# Shaping a nanobody against a Pseudomonadaceae XRE-family regulator

An arginine on one of the target's helices stood out at this site, offering both a positive charge to pair with and a long side chain to pack against. The target was a transcriptional regulator from Pseudomonadaceae with an XRE-family helix-turn-helix domain, and the binder was a 118-residue nanobody. All structures and binding effects here were computed, not observed.

Target sequence: MDLKQAFGVALRQLRNKRNLSQEDFSDISSRTYMSSLERGLKSPTIDKIQQISDVLEIHPVSIMVATYLAGNPGTTIEALFERVESDLDVVDC

Starting nanobody: EVQLQASGGGLVQPGGSLRLSCAASGIIVSDYTISWYRQAPGKQREVVATILDDDYTFYQDSVEGRFTISRDMAKNTVYLQMNSLKPEDTAVYFCNAHKIFVVSGAYWGQGTQVTVSS

In silico complex, binder last:
């Protein structure tokens, strides 16, 4: 699946896990926009990701991790973070 | 132990139809995101259809309108109905069960060959 679809999957599953409806995001986004995100039709801005994460009560990086895992089911969170650590440590190599 | 058994592949003419089945044991298919992947010789494995734990569905653009993913709870099975098949749909098809949050793990079925040729 492409990145927008993966974000939509992650957002929908995180929202459902929190027992929230799309309308529970009404202070930051319309129901129509939230529906468009979950259907993979829109890419959110960085600011929108932060606002969404605040409603979900999770770190915005957690949404992006869930997005990547949804789009790459052969990847574990451990393997992902090993790559992230390697990438961030490139200066000290 | 979790097992996914993919079946229903075969040889079919262009424009034909096949229905693939992914029968699960050791998990309940409605608790997982279930995807069908395919891999043609010399190509990367790609996702073609996905059904979420709330029955919401996604499709690759090249198969949308031709393929339908569905779930049968009584049989603990996920199906891929493939219509209007084309030679480029020729591949080994795999099912995958995935949960991205608390329990890490993707389970893969054995592949089933689909061949579309005249």
């Amino acid at each position: 699946m492409d990145l927008k679809q993966a974000f939509g999957v992650a957002l929908r599953q995180l929202r459902n896990k929190r027992n929230l409806s799309q309308e529970d995001f009404s202070d930051i986004s319309s129901r129509t926009y939230m529906s468009s995100l979950e259907r993979g039709l829109k890419s959110p801005t960085i600011d929108k990701i932060q606002q969404i994460s605040d409603v979900l009560e999770i770190h915005p990086v957690s949404i992006m991790v869930a997005t990547y895992l949804a789009g790459n089911p052969g990847t574990t969170i451990e393997a992902l973070f090993e790559r992230v650590e390697s990438d961030l440590d490139v200066v000290d190599c | 132990e979790v097992q996914l058994q993919a079946s229903g592949g075969g040889l079919v003419q262009p424009g034909g139809s096949l229905r693939l089945s992914c029968a699960a044991s050791g998990i309940i298919v409605s608790d997982y995101t279930i995807s069908w992947y395919r891999q043609a010789p010399g190509k990367q494995r790609e996702v073609v259809a996905t059904i979420l734990d709330d029955d919401y569905t996604f499709y690759q653009d090249s198969v949308e309108g031709r393929f339908t993913i569905s779930r049968d709870m009584a049989k603990n099975t996920v199906y891929l109905q493939m219509n209007s098949l084309k030679p480029e749909d020729t591949a080994v098809y795999f099912c995958n069960a995935h949960k991205i949050f608390v329990v890490s793990g993707a389970y893969w079925g054995q592949g089933t060959q689909v061949t579309v040729s005249s």

Numbering runs sequentially along each chain, without an antibody scheme. At the start, the binder's CDR2 met that arginine, R12, and target residues Q5, V9, N16 and R39. CDR1 reached target Q13, while CDR3 extended from there to the target's L69, A70 and P73. Each candidate was built on, and compared with, the best design so far.

## CDR1 and CDR2 at the helical face, with CDR3 alongside

The first candidate combined Y56F in CDR2 with V102R and A106N in CDR3, and binding to the target probably improved. Binder Y56 had packed against target R12, whereas F56 also reached R39. N106 kept alanine's contact with target P73 and added a hydrogen bond to its backbone. Position 102 had no steady contact either way. All three were carried forward, though the credit could not be divided from this candidate alone.

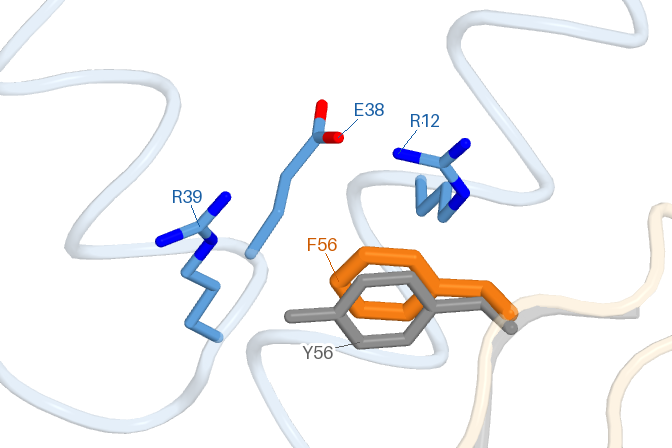
Y56F beside target R12, E38 and R39, with the old side chain gray, the new one orange and target residues blue. Here and below, any dashes link polar atoms that lie close in one sampled model; some don't hold up in repeat predictions, and the text doesn't count them.

The T33I substitution in CDR1 enhanced predicted affinity and was kept. Threonine had hydrogen-bonded to target Q13, and isoleucine packed against it instead. Binder D53 took up a hydrogen bond to Q13, and binder F101 gained contact with target K17, so the benefit may have come partly from neighbors.

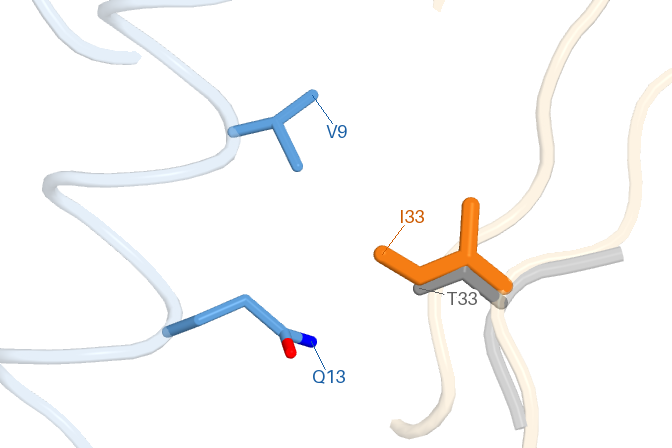
T33I with target V9 and Q13.

F58W in CDR2 was likely a setback. Phenylalanine had touched target Q5, V9, E38 and R39. Tryptophan packed against and hydrogen-bonded to Q5 alone, and binder Y59 lost its backbone hydrogen bond to that residue. The larger ring apparently fitted poorly here, so F58 stayed.

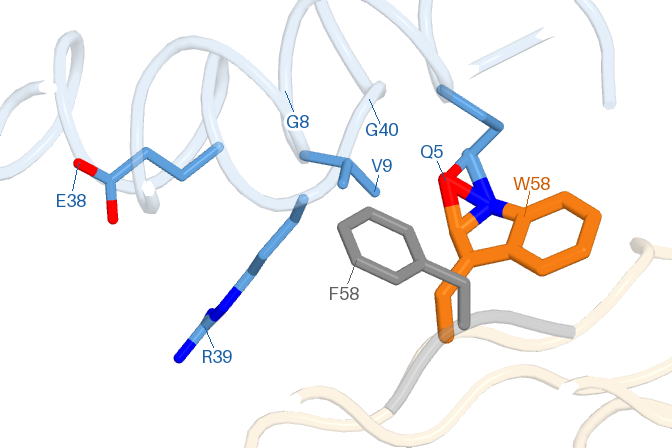
F58W with target Q5, G8, V9, E38, R39 and G40.

Introducing F56S brought a steep decline in predicted binding. The phenyl ring had by now been resting against target R12, E38 and R39, and with serine the nanobody could not be placed reliably. A small polar side chain presumably could not replace that broad surface.

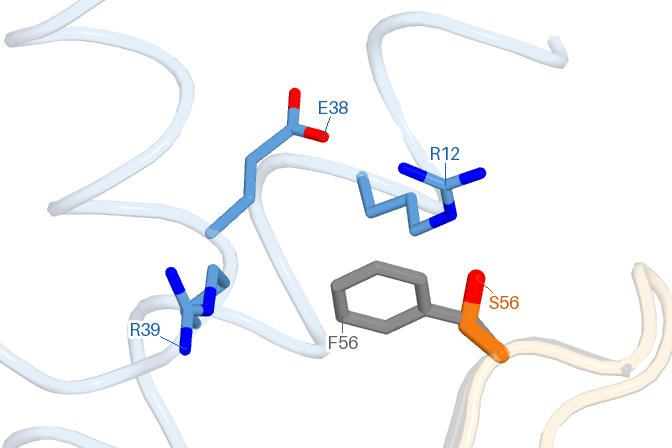
F56S, with the variant laid onto the earlier design's pose beside target R12, E38 and R39.

For the variant combining T50V, F58L and Y59F in CDR2 with I100E in CDR3, binding probably deteriorated. V50 only grazed target M1, which threonine had packed against. L58 kept just R39, while F59 preserved the backbone bond to Q5. Binder I100 had contacted target A10, Q13, L69 and A70, but glutamate retained only Q13. A charge in that largely nonpolar patch was a plausible cost, although it was not tested alone. The set was dropped.

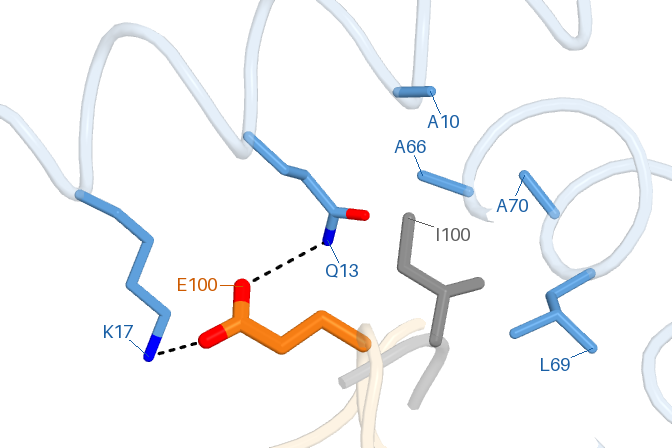
I100E with target A10, Q13, K17, A66, L69 and A70.

The F56Y substitution, a return to the original residue, reduced predicted affinity. Tyrosine touched only target R12, giving up E38 and R39. Its hydroxyl may have kept the ring from settling among them. This comparison supported a contribution from phenylalanine in the first candidate, and F56 stayed.

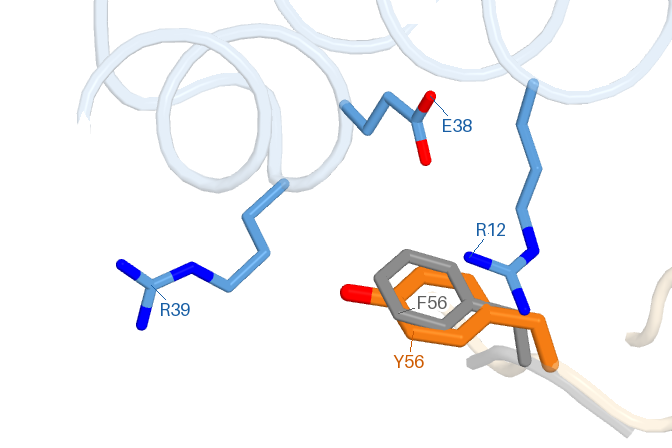
F56Y with target R12, E38 and R39.

I33N was likely a wash. Asparagine replaced isoleucine's packing against target Q13 with a hydrogen bond. Because threonine had also made such a bond yet fared worse than isoleucine, polarity alone did not explain this position. I33 was retained.

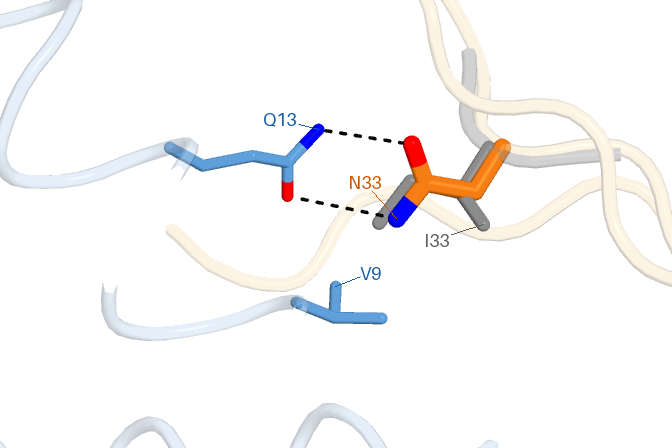
I33N with target V9 and Q13.

## CDR3 and the CDR2 contact patch

Introducing K99S in CDR3 gave an improvement in predicted binding, and it was adopted. Neither lysine nor serine contacted the target steadily. Next door, however, binder H98 gained a hydrogen bond to the backbone of target A70, while binder D53 lost its bond to Q13. The effect may have been indirect, through the way the loop sat.

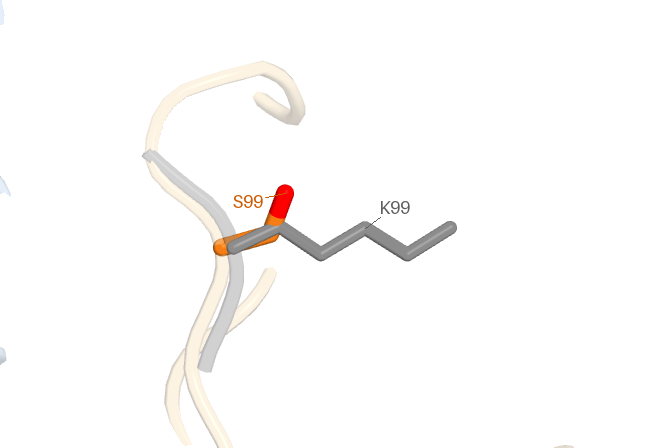
K99S, with no target residue close enough to draw.

For the L52I, F56M and F58W variant, all in CDR2, binding probably deteriorated sharply. I52 still touched target V9, as leucine had. M56 contacted G8, R12 and E38 but lost R39, and W58 again held only Q5. Binder D54 lost its salt bridge to R12 and hydrogen bond to N16. New bridges from binder D53 and D55 to R12 apparently did not compensate, and none of the three substitutions was kept.

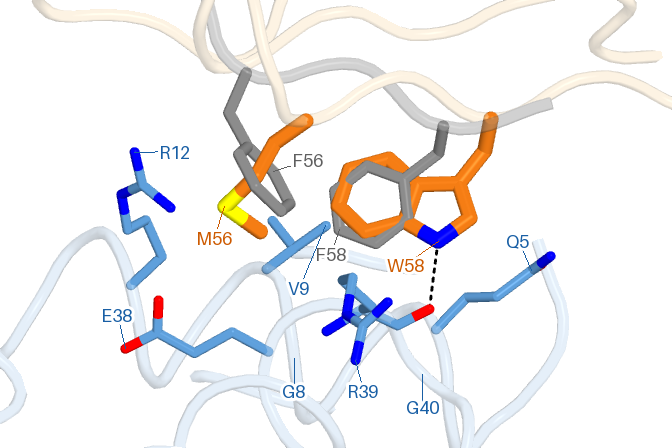
F58W and F56M with target Q5, G8, V9, R12, E38, R39 and G40.

The S104R substitution in CDR3 was roughly neutral for predicted affinity. Neither side chain had a steady target partner. Binder R102 picked up contact with target I77 without a clear benefit, so serine remained.

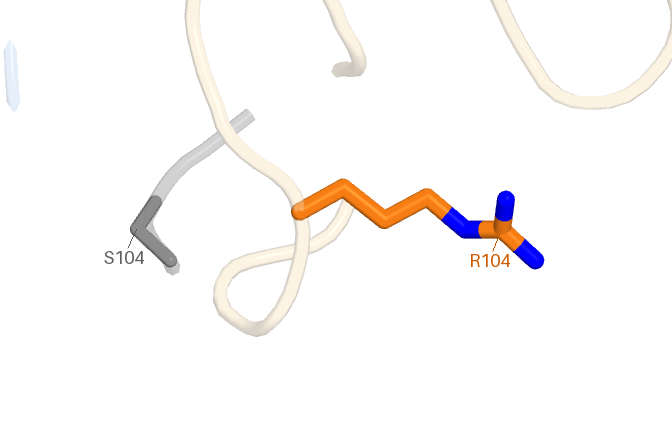
S104R, with the old binder laid onto the new pose and no target residue near enough to draw.

G105E, also in CDR3, was likely an improvement and was carried forward. Like glycine, glutamate made no lasting target contact, but binder V103 now packed against target I77. Replacing a flexible glycine may have steadied the loop, though the contacts did not establish that.

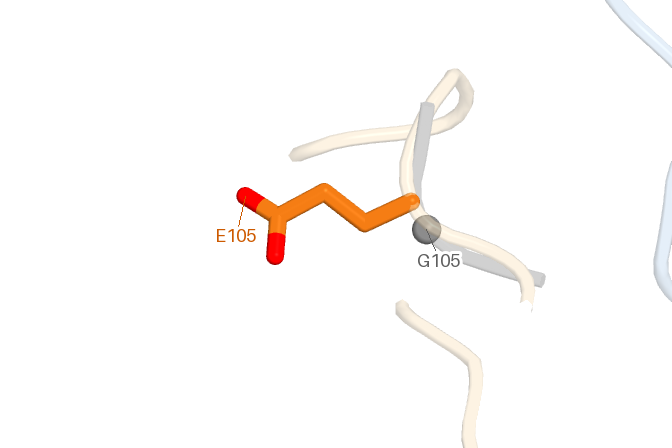
G105E, with no target residue within drawing range.

## CDR1 and the far side of the interface

Introducing I28T in CDR1 produced no real shift in predicted binding. Neither residue engaged the target consistently, which probably explained the tolerance for a more polar side chain. I28 stayed.

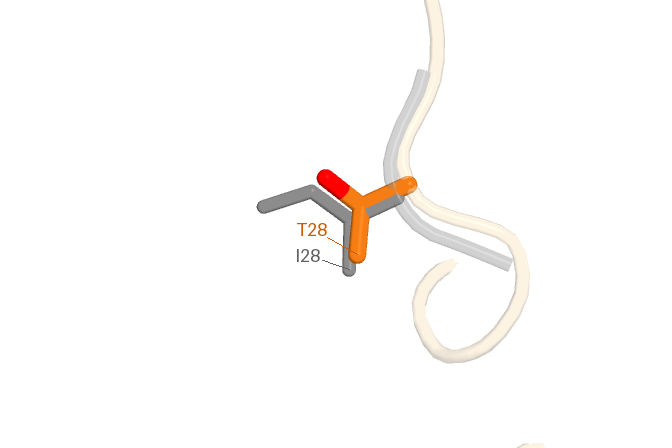
I28T, with no target residue close enough to show.

For the variant carrying D53T in CDR2 and I100G, F101Y and N106R in CDR3, binding probably deteriorated greatly. T53 lost aspartate's marginal contact with target Q13, and G100 gave up L69 and A70. The pose shifted, and Y101 left phenylalanine's partners, Q13 and K17, for A66, L69 and I77, forming a backbone hydrogen bond with I77. R106 bonded to the P73 backbone in place of asparagine's packing on P73 and G74. Losing the hydrophobic anchoring at 100 and 101 may have let the binder slide, but no single cause was isolated. The set was discarded.

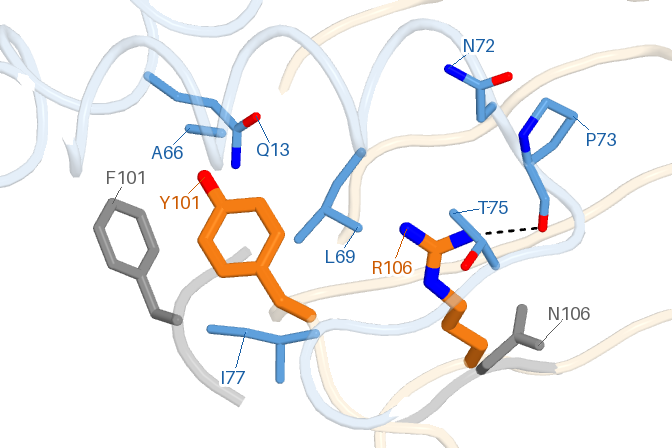
F101Y and N106R, with the old binder laid onto the new pose, beside target Q13, A66, L69, N72, P73, T75 and I77.

Together, D31S and I34V in CDR1, F58L in CDR2 and V103G in CDR3 enhanced predicted affinity, and all were kept. Positions 31 and 34 had no steady target contact before or after. L58 retained only R39 of phenylalanine's four partners, and G103 gave up valine's packing on target L69 and I77. Meanwhile binder L52 gained target R12 and binder F101 gained L14, though binder T50 lost M1. The contacts did not clearly explain the gain. F58L had also appeared in a losing combination, so it could not be credited alone.

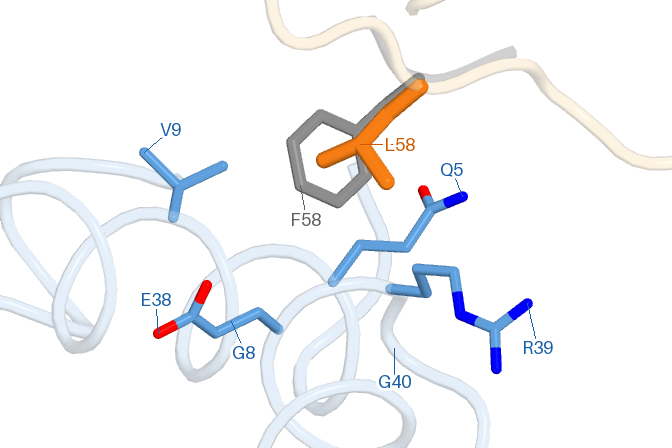
F58L with target Q5, G8, V9, E38, R39 and G40.

## CDR2 side chains and backbone, with their CDR3 partners

Combining L52N and F56W in CDR2 with N96V and H98N in CDR3 was likely a major setback. N52 abandoned leucine's packing on target V9 and R12 to touch and hydrogen-bond to Q13. W56 kept R12 and R39 but lost E38. Positions 96 and 98 both still touched P73, yet N98 bonded only to the L69 backbone, where histidine had also reached A70. The losses in both loops may have added up, and the set was not kept.

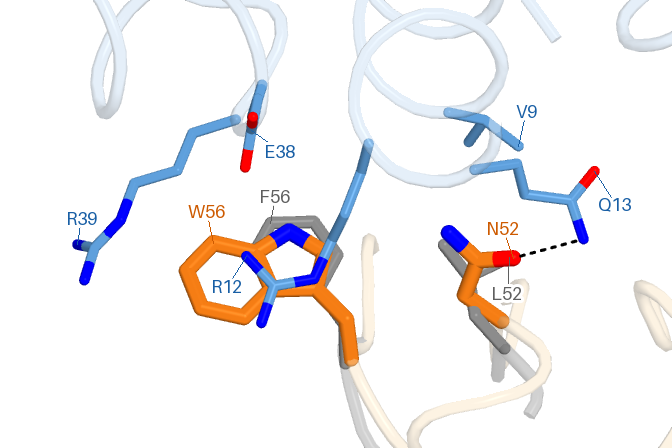
F56W and L52N with target V9, R12, Q13, E38 and R39.

Introducing Y59F alone left predicted binding about where it was. This CDR2 residue hydrogen-bonded to target Q5 through its backbone, so removing the side-chain hydroxyl left the bond intact. Tyrosine stayed.

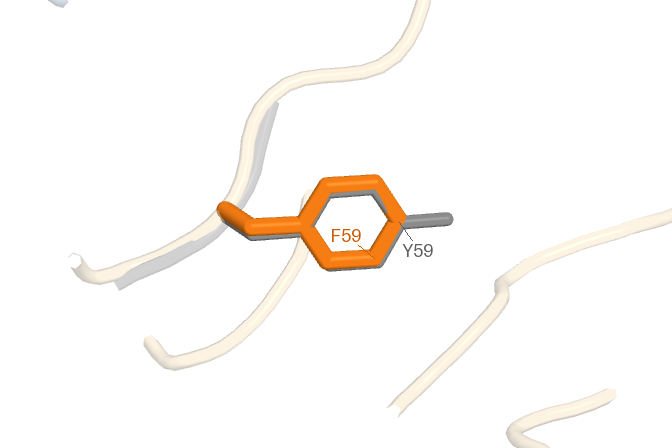
Y59F, with no target residue near enough to draw.

For the Y59H variant, binding probably persisted essentially unchanged. Histidine made the same backbone bond to target Q5, again suggesting that the type of ring mattered little. Y59 was retained.

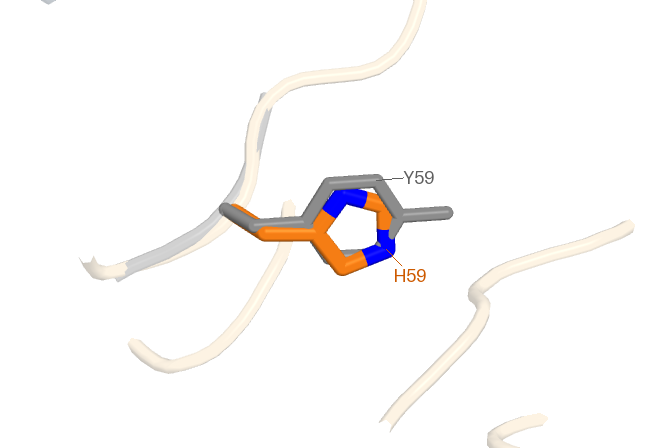
Y59H, with no target residue within drawing range.

The L52F, F56L and Y59L substitutions in CDR2, joined by F101L in CDR3, greatly reduced predicted affinity, and no reliable pose emerged. The original residues had supplied packing on target V9 and R12 from position 52, on R12, E38 and R39 from 56, and on Q13, L14 and K17 from 101, plus the backbone bond from 59. Reshaping three packing side chains at once probably spoiled the fit, and the set was dropped.

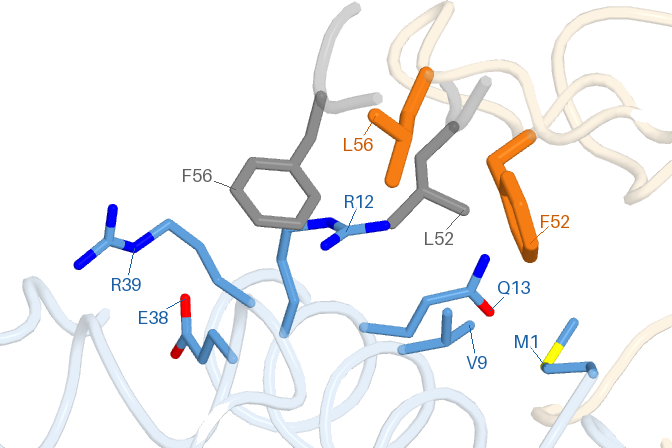
L52F and F56L with target M1, V9, R12, Q13, E38 and R39.

## The whole interface

The best design overall carried D31S, T33I, I34V, Y56F, F58L, K99S, V102R, V103G, G105E and A106N. It was predicted to bind far better than the starting nanobody, with a confidently modelled interface.

Final nanobody: EVQLQASGGGLVQPGGSLRLSCAASGIIVSSYIVSWYRQAPGKQREVVATILDDDFTLYQDSVEGRFTISRDMAKNTVYLQMNSLKPEDTAVYFCNAHSIFRGSENYWGQGTQVTVSS

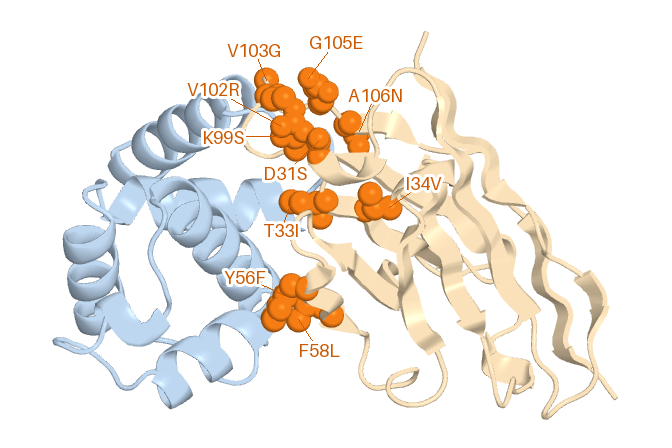
The final complex, with the target pale blue, the binder pale orange and side chains that differ from the start as orange spheres.

Around target R12, the predictions favored packing combined with charge pairing. The clearest preference was for binder F56, lying across R12, E38 and R39, where tyrosine was worse and serine far worse. Beside it, binder L52 covered V9 and R12, while D54 bridged to R12 and hydrogen-bonded to N16. Position 58 worked with phenylalanine or leucine but disfavored tryptophan. Position 33 accepted isoleucine or asparagine against Q13, and position 59 needed its backbone more than any particular ring.

In CDR3, the predictions favored hydrophobic I100 against target L69 and A70, and F101 against Q13, L14 and K17. Binder H98 bonded to the L69 and A70 backbone and joined N96 and N106 around target P73. S99 and E105 were favored despite lacking steady contacts. Replacing binder residue 52, 98, 100 or 101 looked risky, as every such candidate fared worse, although each also carried other substitutions.